User: The target is an LRAT domain-containing protein from Pseudomonadota.

Target sequence: MLKVHVWLPHGEMVGHASLSFGTTYVSFWPAEGAGKKDLKVKRRQPGHFMDAIDEDIREEGGRKPHTITLHNVDTQSLAKYVLQLQQEVPQYQLARFNCSHLVADCLKVACGKEPSFKPSAQGYGRLAGTLGRGIWTPHEILRYASELASDKVA

Starting minibinder: QRYEIADGVYVRLIERDGRRYFVVEMDGEELIIPAIGADDFISDEYNEEEIEELRILVLFNLIIYLNQ

A model of the two together, with the target as the first chain:
């Protein structure tokens, strides 16, 4: 069983995505600065994994996420992949490897299926979608996880 | 002075009263949004990597603006 947690944009917060399975929590942030609020994360920087969902809820202003539960997923392959990421923590880059991009890679490993769509920022409107082609956002993670949940139910 | 940051989308940076704004243009329509984090993008010429960084900075300023 795998849970995918999504915080959609709210106020000055651009949102976040994370996942949990067994006793493992996976949540990827920039290691330095004020996080994602001040847009200072546009350049590559060291990444950081948060330890618990309560930390992410606090960073999202006390809001609870939307959570999608996926059943019958390959958690053994996912656990190996997550361990590798934790041993050599990736660089964080908002455009190329953000929290949502890492969750998308994890979903591909756990579920063995690609999304039916190309990621973009279109969840924030047509202009944002045009500017943000190829960028994973929390909205795109919600779409992808929802597709996977529908397939697993059928 | 204005830059094509995506197909048919242009941006220019303006300064008024010590504050910076992006003027984003698409299909002949303009949108003025705050330019948070734009201090590094005062240049007459940008290479492809700098255009990508500008596009993403504009994108996230737009997301914040739309969610105010």
């Amino acid at each position: 069983m795998l849970k995918v947690h999504v915080w959609l944009p709210h106020g000055e917060m651009v949102g976040h995505a994370s996942l949990s399975f067994g006793t493992t929590y996976v949540s990827f942030w920039p290691a330095e600065g004020a996080g994602k609020k001040d847009l200072k994360v546009k350049r590559r920087q060291p990444g950081h994994f948060m330890d618990a969902i309560d930390e992410d809820i606090r960073e999202e202003g006390g809001r609870k996420p939307h959570t999608i539960t996926l059943h019958n997923v390959d958690t053994q392959s996912l656990a190996k992949y997550v361990l590798q990421l934790q041993q050599e923590v990736p660089q964080y880059q908002l455009a190329r490897f953000n929290c949502s991009h890492l969750v998308a890679d994890c979903l591909k490993v756990a579920c063995g299926k690609e999304p039916s769509f190309k990621p973009s920022a279109q969840g924030y409107g047509r202009l944002a979608g045009t500017l943000g082609r190829g960028i994973w956002t929390p909205h795109e993670i919600l779409r992808y996880a929802s597709e996977l949940a529908s397939d697993k139910v059928a | 002075q204005r830059y094509e940051i995506a197909d048919g989308v242009y941006v220019r940076l303006i300064e008024r009263d010590g504050r910076r704004y992006f003027v984003v243009e698409m299909d002949g329509e303009e949108l003025i949004i705050p330019a948070i984090g734009a201090d590094d993008f005062i240049s007459d010429e940008y290479n492809e990597e700098e255009i990508e960084e500008l596009r993403i900075l504009v994108l996230f300023n737009l997301i914040i603006y739309l969610n105010q």

Every structure and binding effect here is computed, not measured. Does the swap A6S strengthen the binder's hold on the target?

Model: No, predicted binding stays roughly where it was. On the binder's first strand, A6 rests against target T130 and L131. Serine replaces that packing with a hydrogen bond to the T130 backbone, apparently an even trade. The starting design remains the parent, the one further swaps build on.

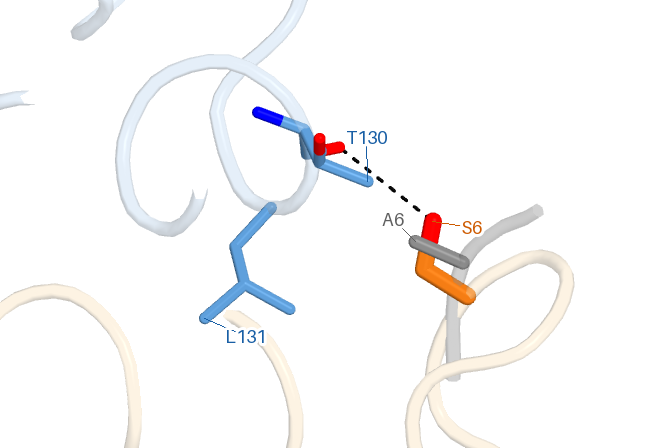
A6S beside target T130 and L131, with the old side chain gray, the new one orange and target residues blue. Only one of the repeated predictions is pictured each time, with dashes for its possible hydrogen bonds; the text goes by what most predictions agree on, which may be fewer bonds.

User: I'm deciding whether to order I56L. Does it bind better or worse than the parent?

Model: Better; predicted binding improves, and this design becomes the parent. In the binder's helix, I56 touches target L94, A95 and I135, while leucine keeps only A95. The binder also shifts: its F60 gains target V41 and its L57 leaves target L39. Moving the side chain's branch away from the backbone may let the helix settle more favorably.

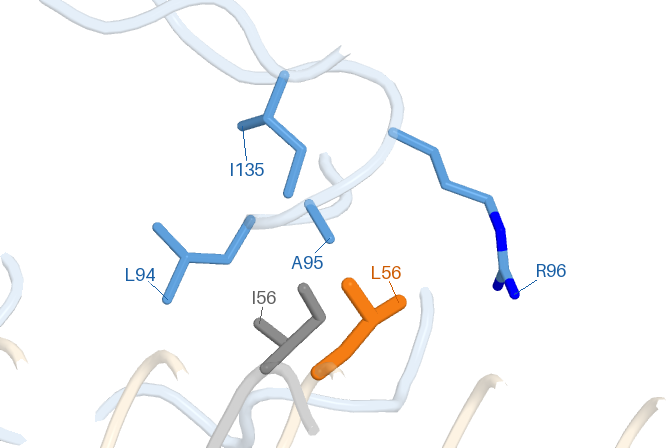
I56L with target L94, A95, R96 and I135.

User: Does M26R bring about stronger binding than the parent's?

Model: No; modelled binding matches the parent, so M26 stays. This third-strand methionine lies against target R126 and L127. Arginine keeps the L127 contact but puts a positive charge near R126. Binder D27 loses its salt bridge to R126, and binder V24 loses L127. The contacts don't explain why this costs so little.

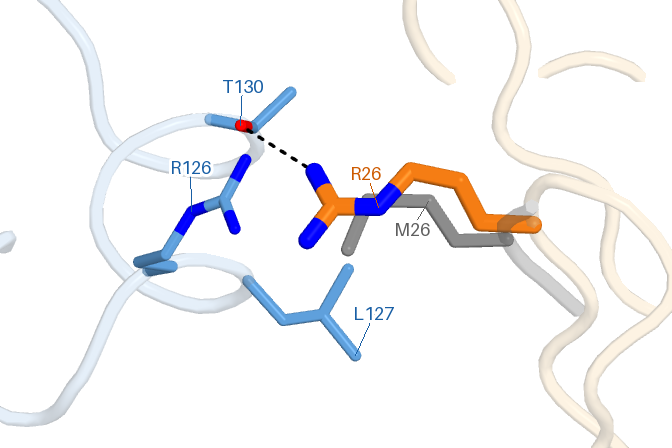
M26R near target R126, L127 and T130.

User: Identify the impact of D40N on binding strength.

Model: Predicted strength decreases. D40, in a binder loop, forms a salt bridge with target K42. Neutral asparagine still touches K42 and makes a backbone hydrogen bond, but cannot pair charges. That loss probably outweighs new contacts elsewhere with target V41 and Q93. The parent keeps D40.

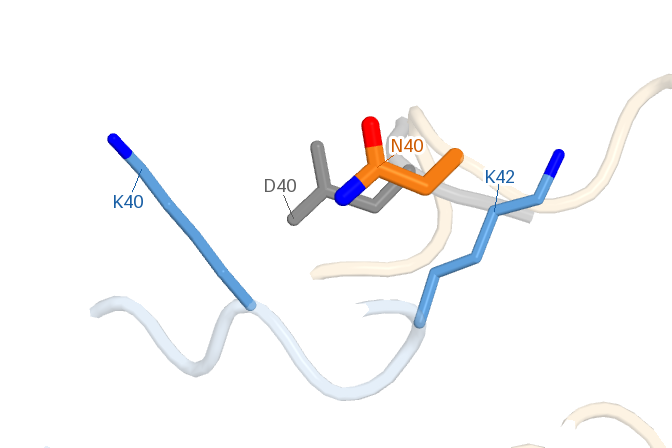
D40N near target K40 and K42, with the old binder laid onto the new pose.

User: Does M26F tighten the binder's grip?

Model: No, computed binding is about the same. Phenylalanine meets target R126 and L127 just as methionine does, so the ring seems to add nothing useful. M26 is retained.

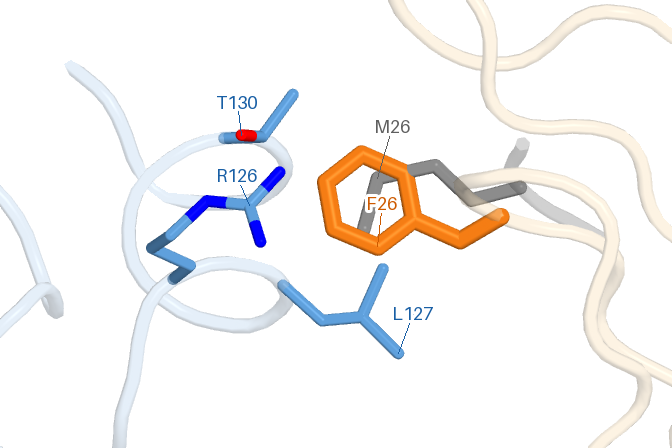
M26F beside target R126, L127 and T130.

User: I'm considering ordering I63L. Is it better or worse than the parent?

Model: Worse; predicted binding drops. Binder I63, in the helix, sits against target Y124. Leucine keeps that contact and adds target A121, but the pose moves. Isoleucine's shape may seat the helix better here, and it stays.

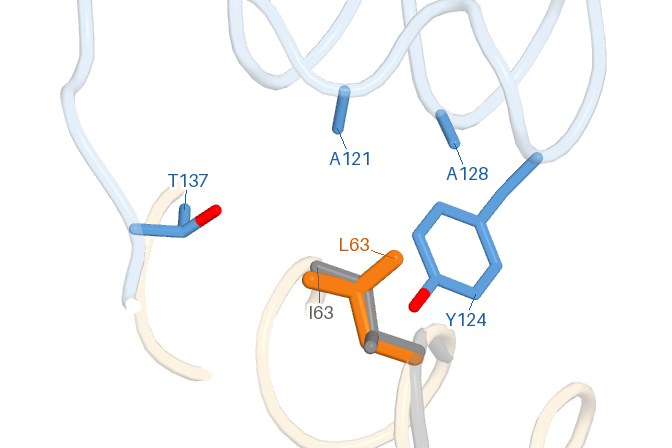
I63L near target A121 and Y124, with the old binder superimposed on the new pose.

User: Does L59R produce stronger binding than the parent's?

Model: No, predicted binding weakens sharply. The binder's helical L59 nestles among target A121, A128 and L131. With arginine, no reliable pose emerges, so its contacts are unknown. Forcing a charge into that nonpolar patch is the likely problem. L59 stays.

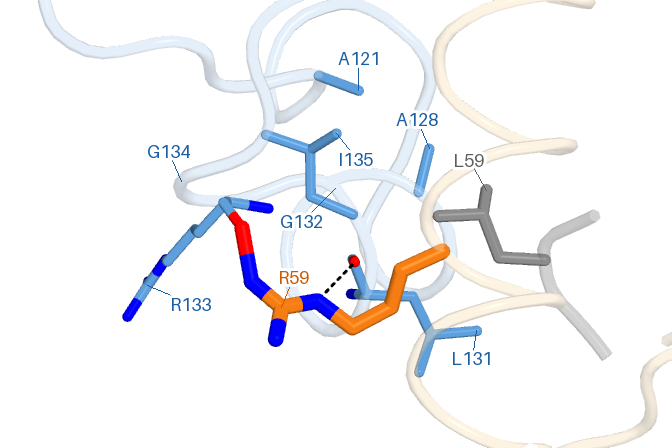
L59R among target A121, A128, L131 and I135.

User: What is the impact of I5V/N67V on binding strength?

Model: Computed strength increases, and both swaps enter the parent. On the binder's first strand, I5 contacts target L131, which valine only grazes. Near the end of the helix, N67V trades a hydrogen bond to the target's M13 backbone for packing against its Y124 ring. Binder V9 also gains target T130. The Y124 contact is a plausible cause, but this design cannot separate the swaps.

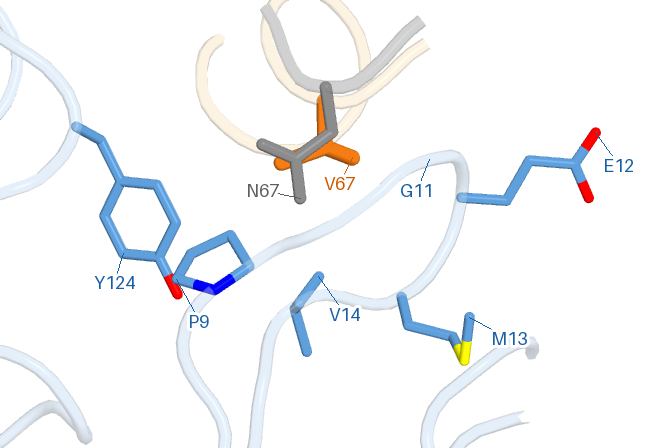
N67V with target P9, M13, V14 and Y124.

User: Does L31I/L62M strengthen the hold on the target?

Model: No, binding is predicted to get weaker, and neither swap is kept. On the binder's fourth strand, L31I turns a glancing contact with target L127 into a fuller one. In the helix, L62M keeps target L127 and A128 and adds L131. However, binder L66 loses target Y124, which may offset those gains. Either swap could be responsible.

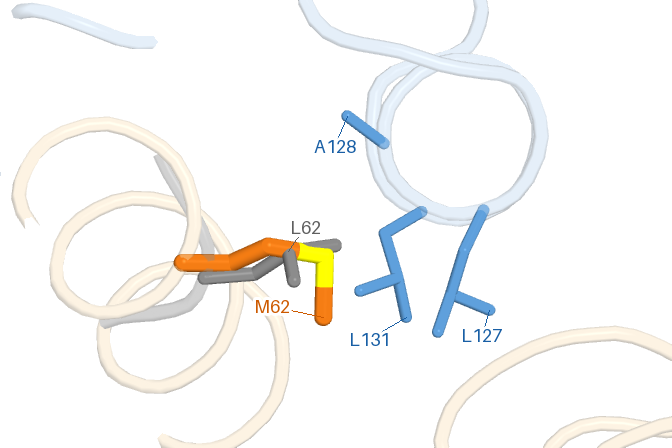
L62M against target L127, A128 and L131.

User: If I order A6D/L62A, should I expect better or worse binding?

Model: Worse; expected binding drops. Binder A6 only brushes target T130 and L131 in this parent, and aspartate gains a salt bridge to target R133. L62A keeps target L127 but loses A128. Despite gains elsewhere, binder V9 leaves target L127 and T130, and binder L66 leaves target Y124. Lost packing may outweigh the added charge pairing, though the swaps aren't separated. The parent stands.

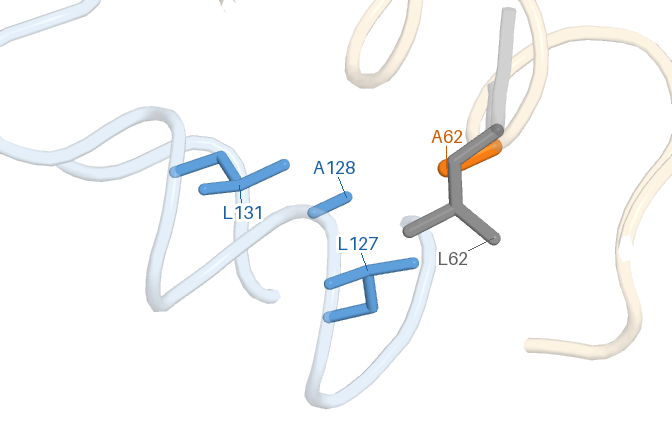
L62A beside target L127, A128 and L131.

User: Does V67N bring about stronger binding than the parent's?

Model: No, modelled binding weakens. Binder V67 lies on target Y124, whereas asparagine touches target P9 and hydrogen-bonds to its backbone. With V5 still in place, this reversal shows that valine at 67 contributes on its own, probably through nonpolar contact with the ring. V67 stays.

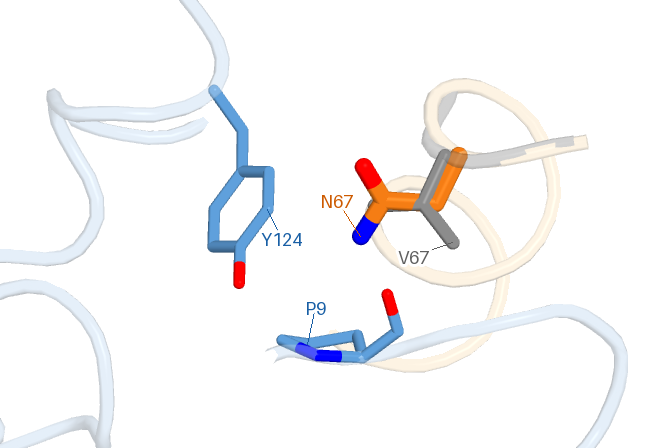
V67N near target P9 and Y124, with the old binder laid onto the new pose.

User: Identify how I63L/V67S affects binding strength.

Model: Predicted strength decreases greatly, so the parent is unchanged. Binder position 63 touches target Y124 with either side chain, but V67S gives up Y124 and scarcely reaches target P9 and G11. Binder F60 gains target V14. I63L and a polar residue at 67 have each hurt separately, so both swaps probably contribute.

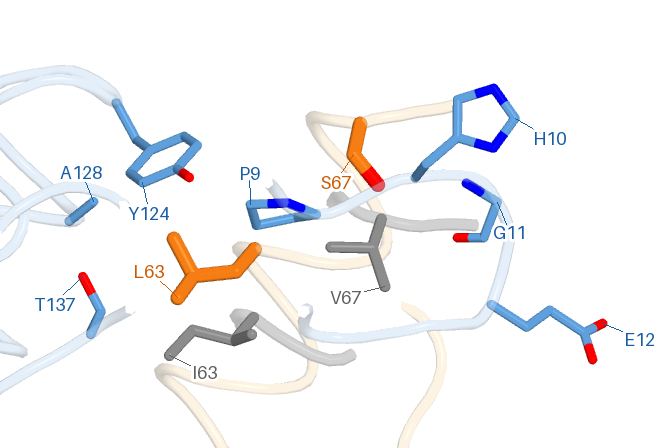
I63L/V67S with target P9, G11 and Y124.

User: Does F60D strengthen how the binder holds on?

Model: Yes, it strengthens predicted binding, and this design becomes the parent. In the binder's helix, F60 leans on target V41, L94 and A95. Aspartate still touches A95 and hydrogen-bonds to target Q93 and the A95 backbone. Elsewhere, binder A6, M26 and I36 gain packing, while binder E52 loses its salt bridge to target R96. A spot that looks hydrophobic apparently offers polar partners that a short carboxylate can use.

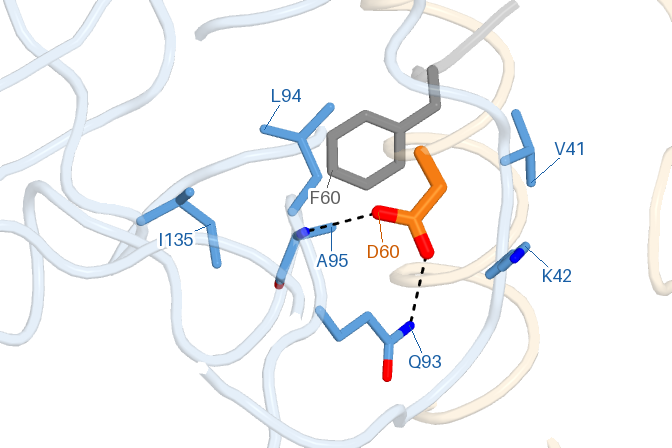
F60D with target V41, Q93, L94 and A95.

User: Does L59R give stronger binding on this parent?

Model: No, computed binding is far weaker, and L59 stays. That binder leucine is now surrounded by target A95, A128, L131, G132 and I135. Arginine again yields no trustworthy pose. The same result on two parents suggests that this pocket cannot accommodate a long, charged side chain.

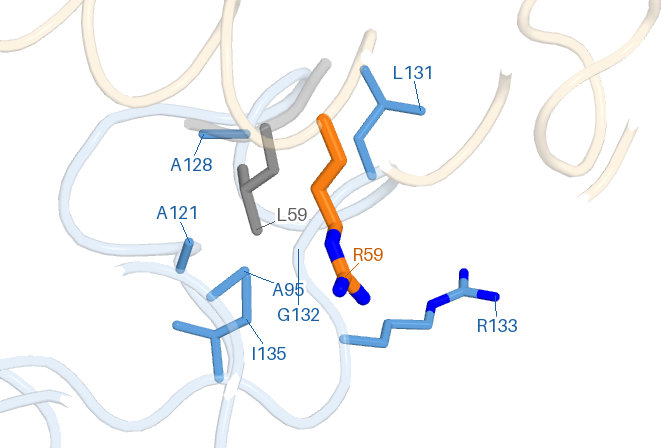
L59R among target A95, A128, L131, G132 and I135.

User: What impact does D60M have on binding strength?

Model: Predicted strength falls steeply. Methionine touches target L39 and L94 but gives up aspartate's hydrogen bonds to target Q93 and A95. Binder E52 regains its bridge to target R96, while binder D40 loses one to target R43. With phenylalanine and methionine both trailing aspartate, the polar bonds seem more valuable than nonpolar bulk. D60 is kept.

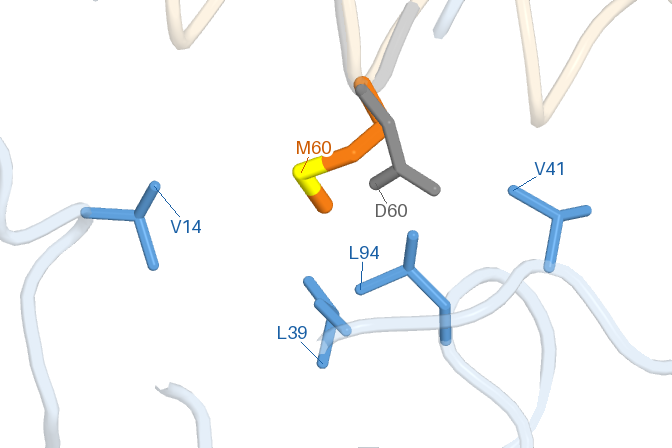
D60M near target V14, L39, V41 and L94, with the old binder overlaid on the new pose.

User: Does V58L make the binder hold on more firmly?

Model: No, modelled binding gets weaker. At this helix position, both valine and leucine contact target L131, but with leucine, binder I64 loses target L39. The larger side chain may nudge the helix, though the local contact offers no explanation. V58 remains.

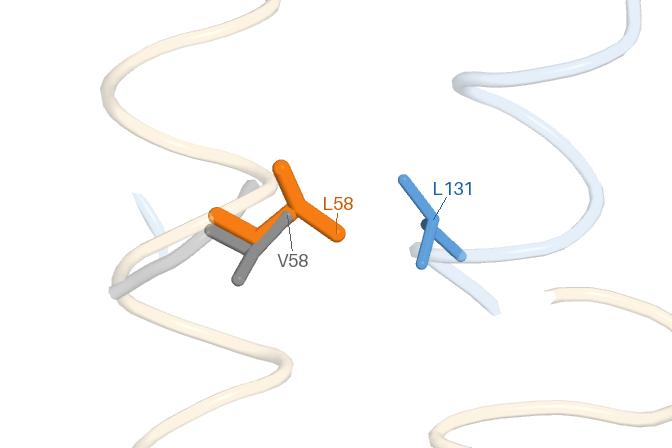
V58L beside target L131.

User: I'm weighing an order for R55E. Does it bind better or worse than the parent?

Model: Much worse; predicted binding drops heavily. From the binder's helix, R55 lies along target L131 and hydrogen-bonds to its backbone. Glutamate hardly reaches L131, and its side chain cannot donate a hydrogen bond to a carbonyl. Binder L56 also loses target A95, and binder L59 loses target A128, suggesting that arginine helps seat this stretch. R55 stays.

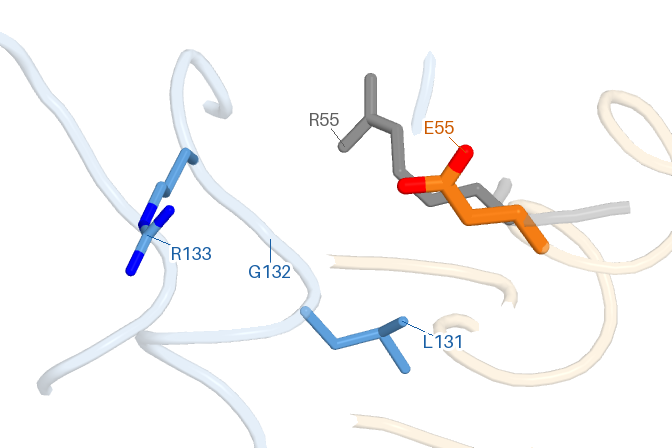
R55E with target L131, G132 and R133.

User: Does D40E lead to stronger binding than the parent's?

Model: No; computed binding matches the parent, which keeps D40. Either acid in this binder loop forms a salt bridge with target R43. Together with D40N, this suggests that charge matters more here than length.

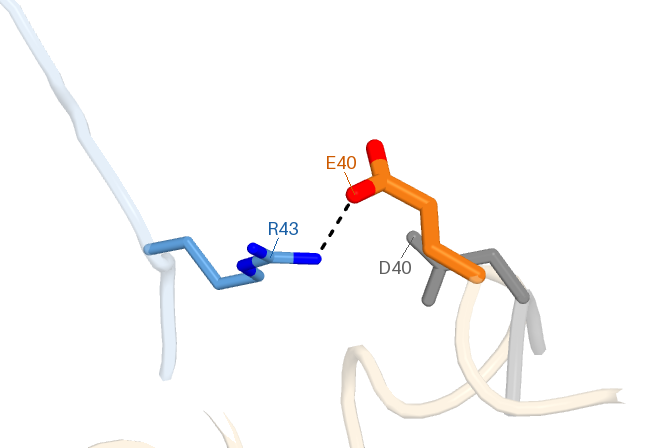
D40E beside target R43.

User: Identify the impact of L56T/N61V on binding strength.

Model: Predicted strength decreases, and neither swap is kept. Both helix positions retain their partners: target A95 and R96 for 56, and target V41 for 61. But binder L59 loses target G132 and I135, and binder D60 loses its packing against A95. Loosening those neighbors may explain the drop, which can't be assigned to either swap alone.

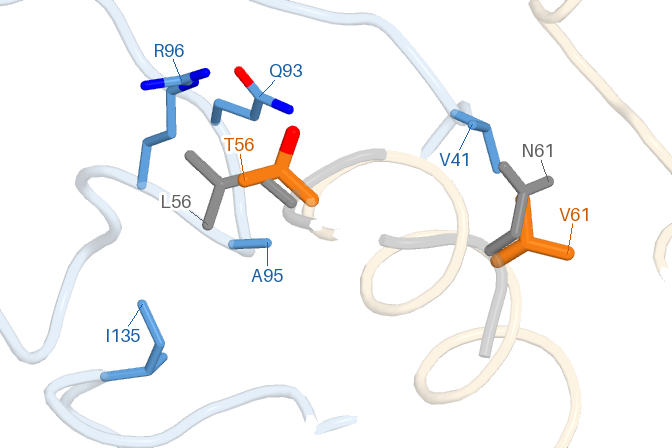
L56T/N61V with target V41, A95 and R96.

User: Which design comes out best overall?

Model: The one carrying I5V/I56L/F60D/N67V. It is predicted to bind far better than the start, with a confidently modelled interface.

Final sequence: QRYEVADGVYVRLIERDGRRYFVVEMDGEELIIPAIGADDFISDEYNEEEIEELRLLVLDNLIIYLVQ

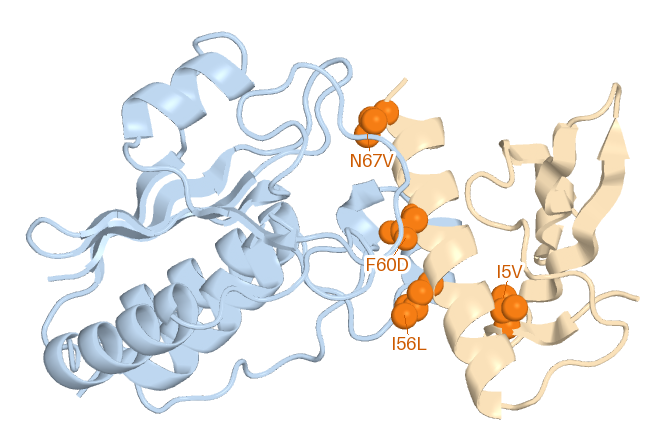
The final complex, with the target pale blue, the binder pale orange and the I5V/I56L/F60D/N67V side chains as orange spheres.

User: What does this target want from a binder?

Model: The predictions favor a helix that combines fitted nonpolar side chains with a few specific polar bonds. Binder L59 fills the pocket around target A95, A128, L131 and I135. Beside it, binder R55 hydrogen-bonds to the target's L131 backbone, and binder D60 to target Q93 and the A95 backbone. Binder I63, L66 and V67 gather around target Y124. Shape counts too: leucine is favored over isoleucine at binder position 56, the reverse at 63, and valine over leucine at 58. Leucine looks worth keeping at 62, though that evidence comes only from paired swaps.

Outside the helix, the predictions favor an acid at binder position 40, facing target K42 or R43, while serine at 6 and arginine or phenylalanine at 26 make little difference. On the binder, they disfavor arginine at 59, glutamate at 55, a bulky nonpolar residue at 60, a small polar residue at 67, and loss of the charge at 40.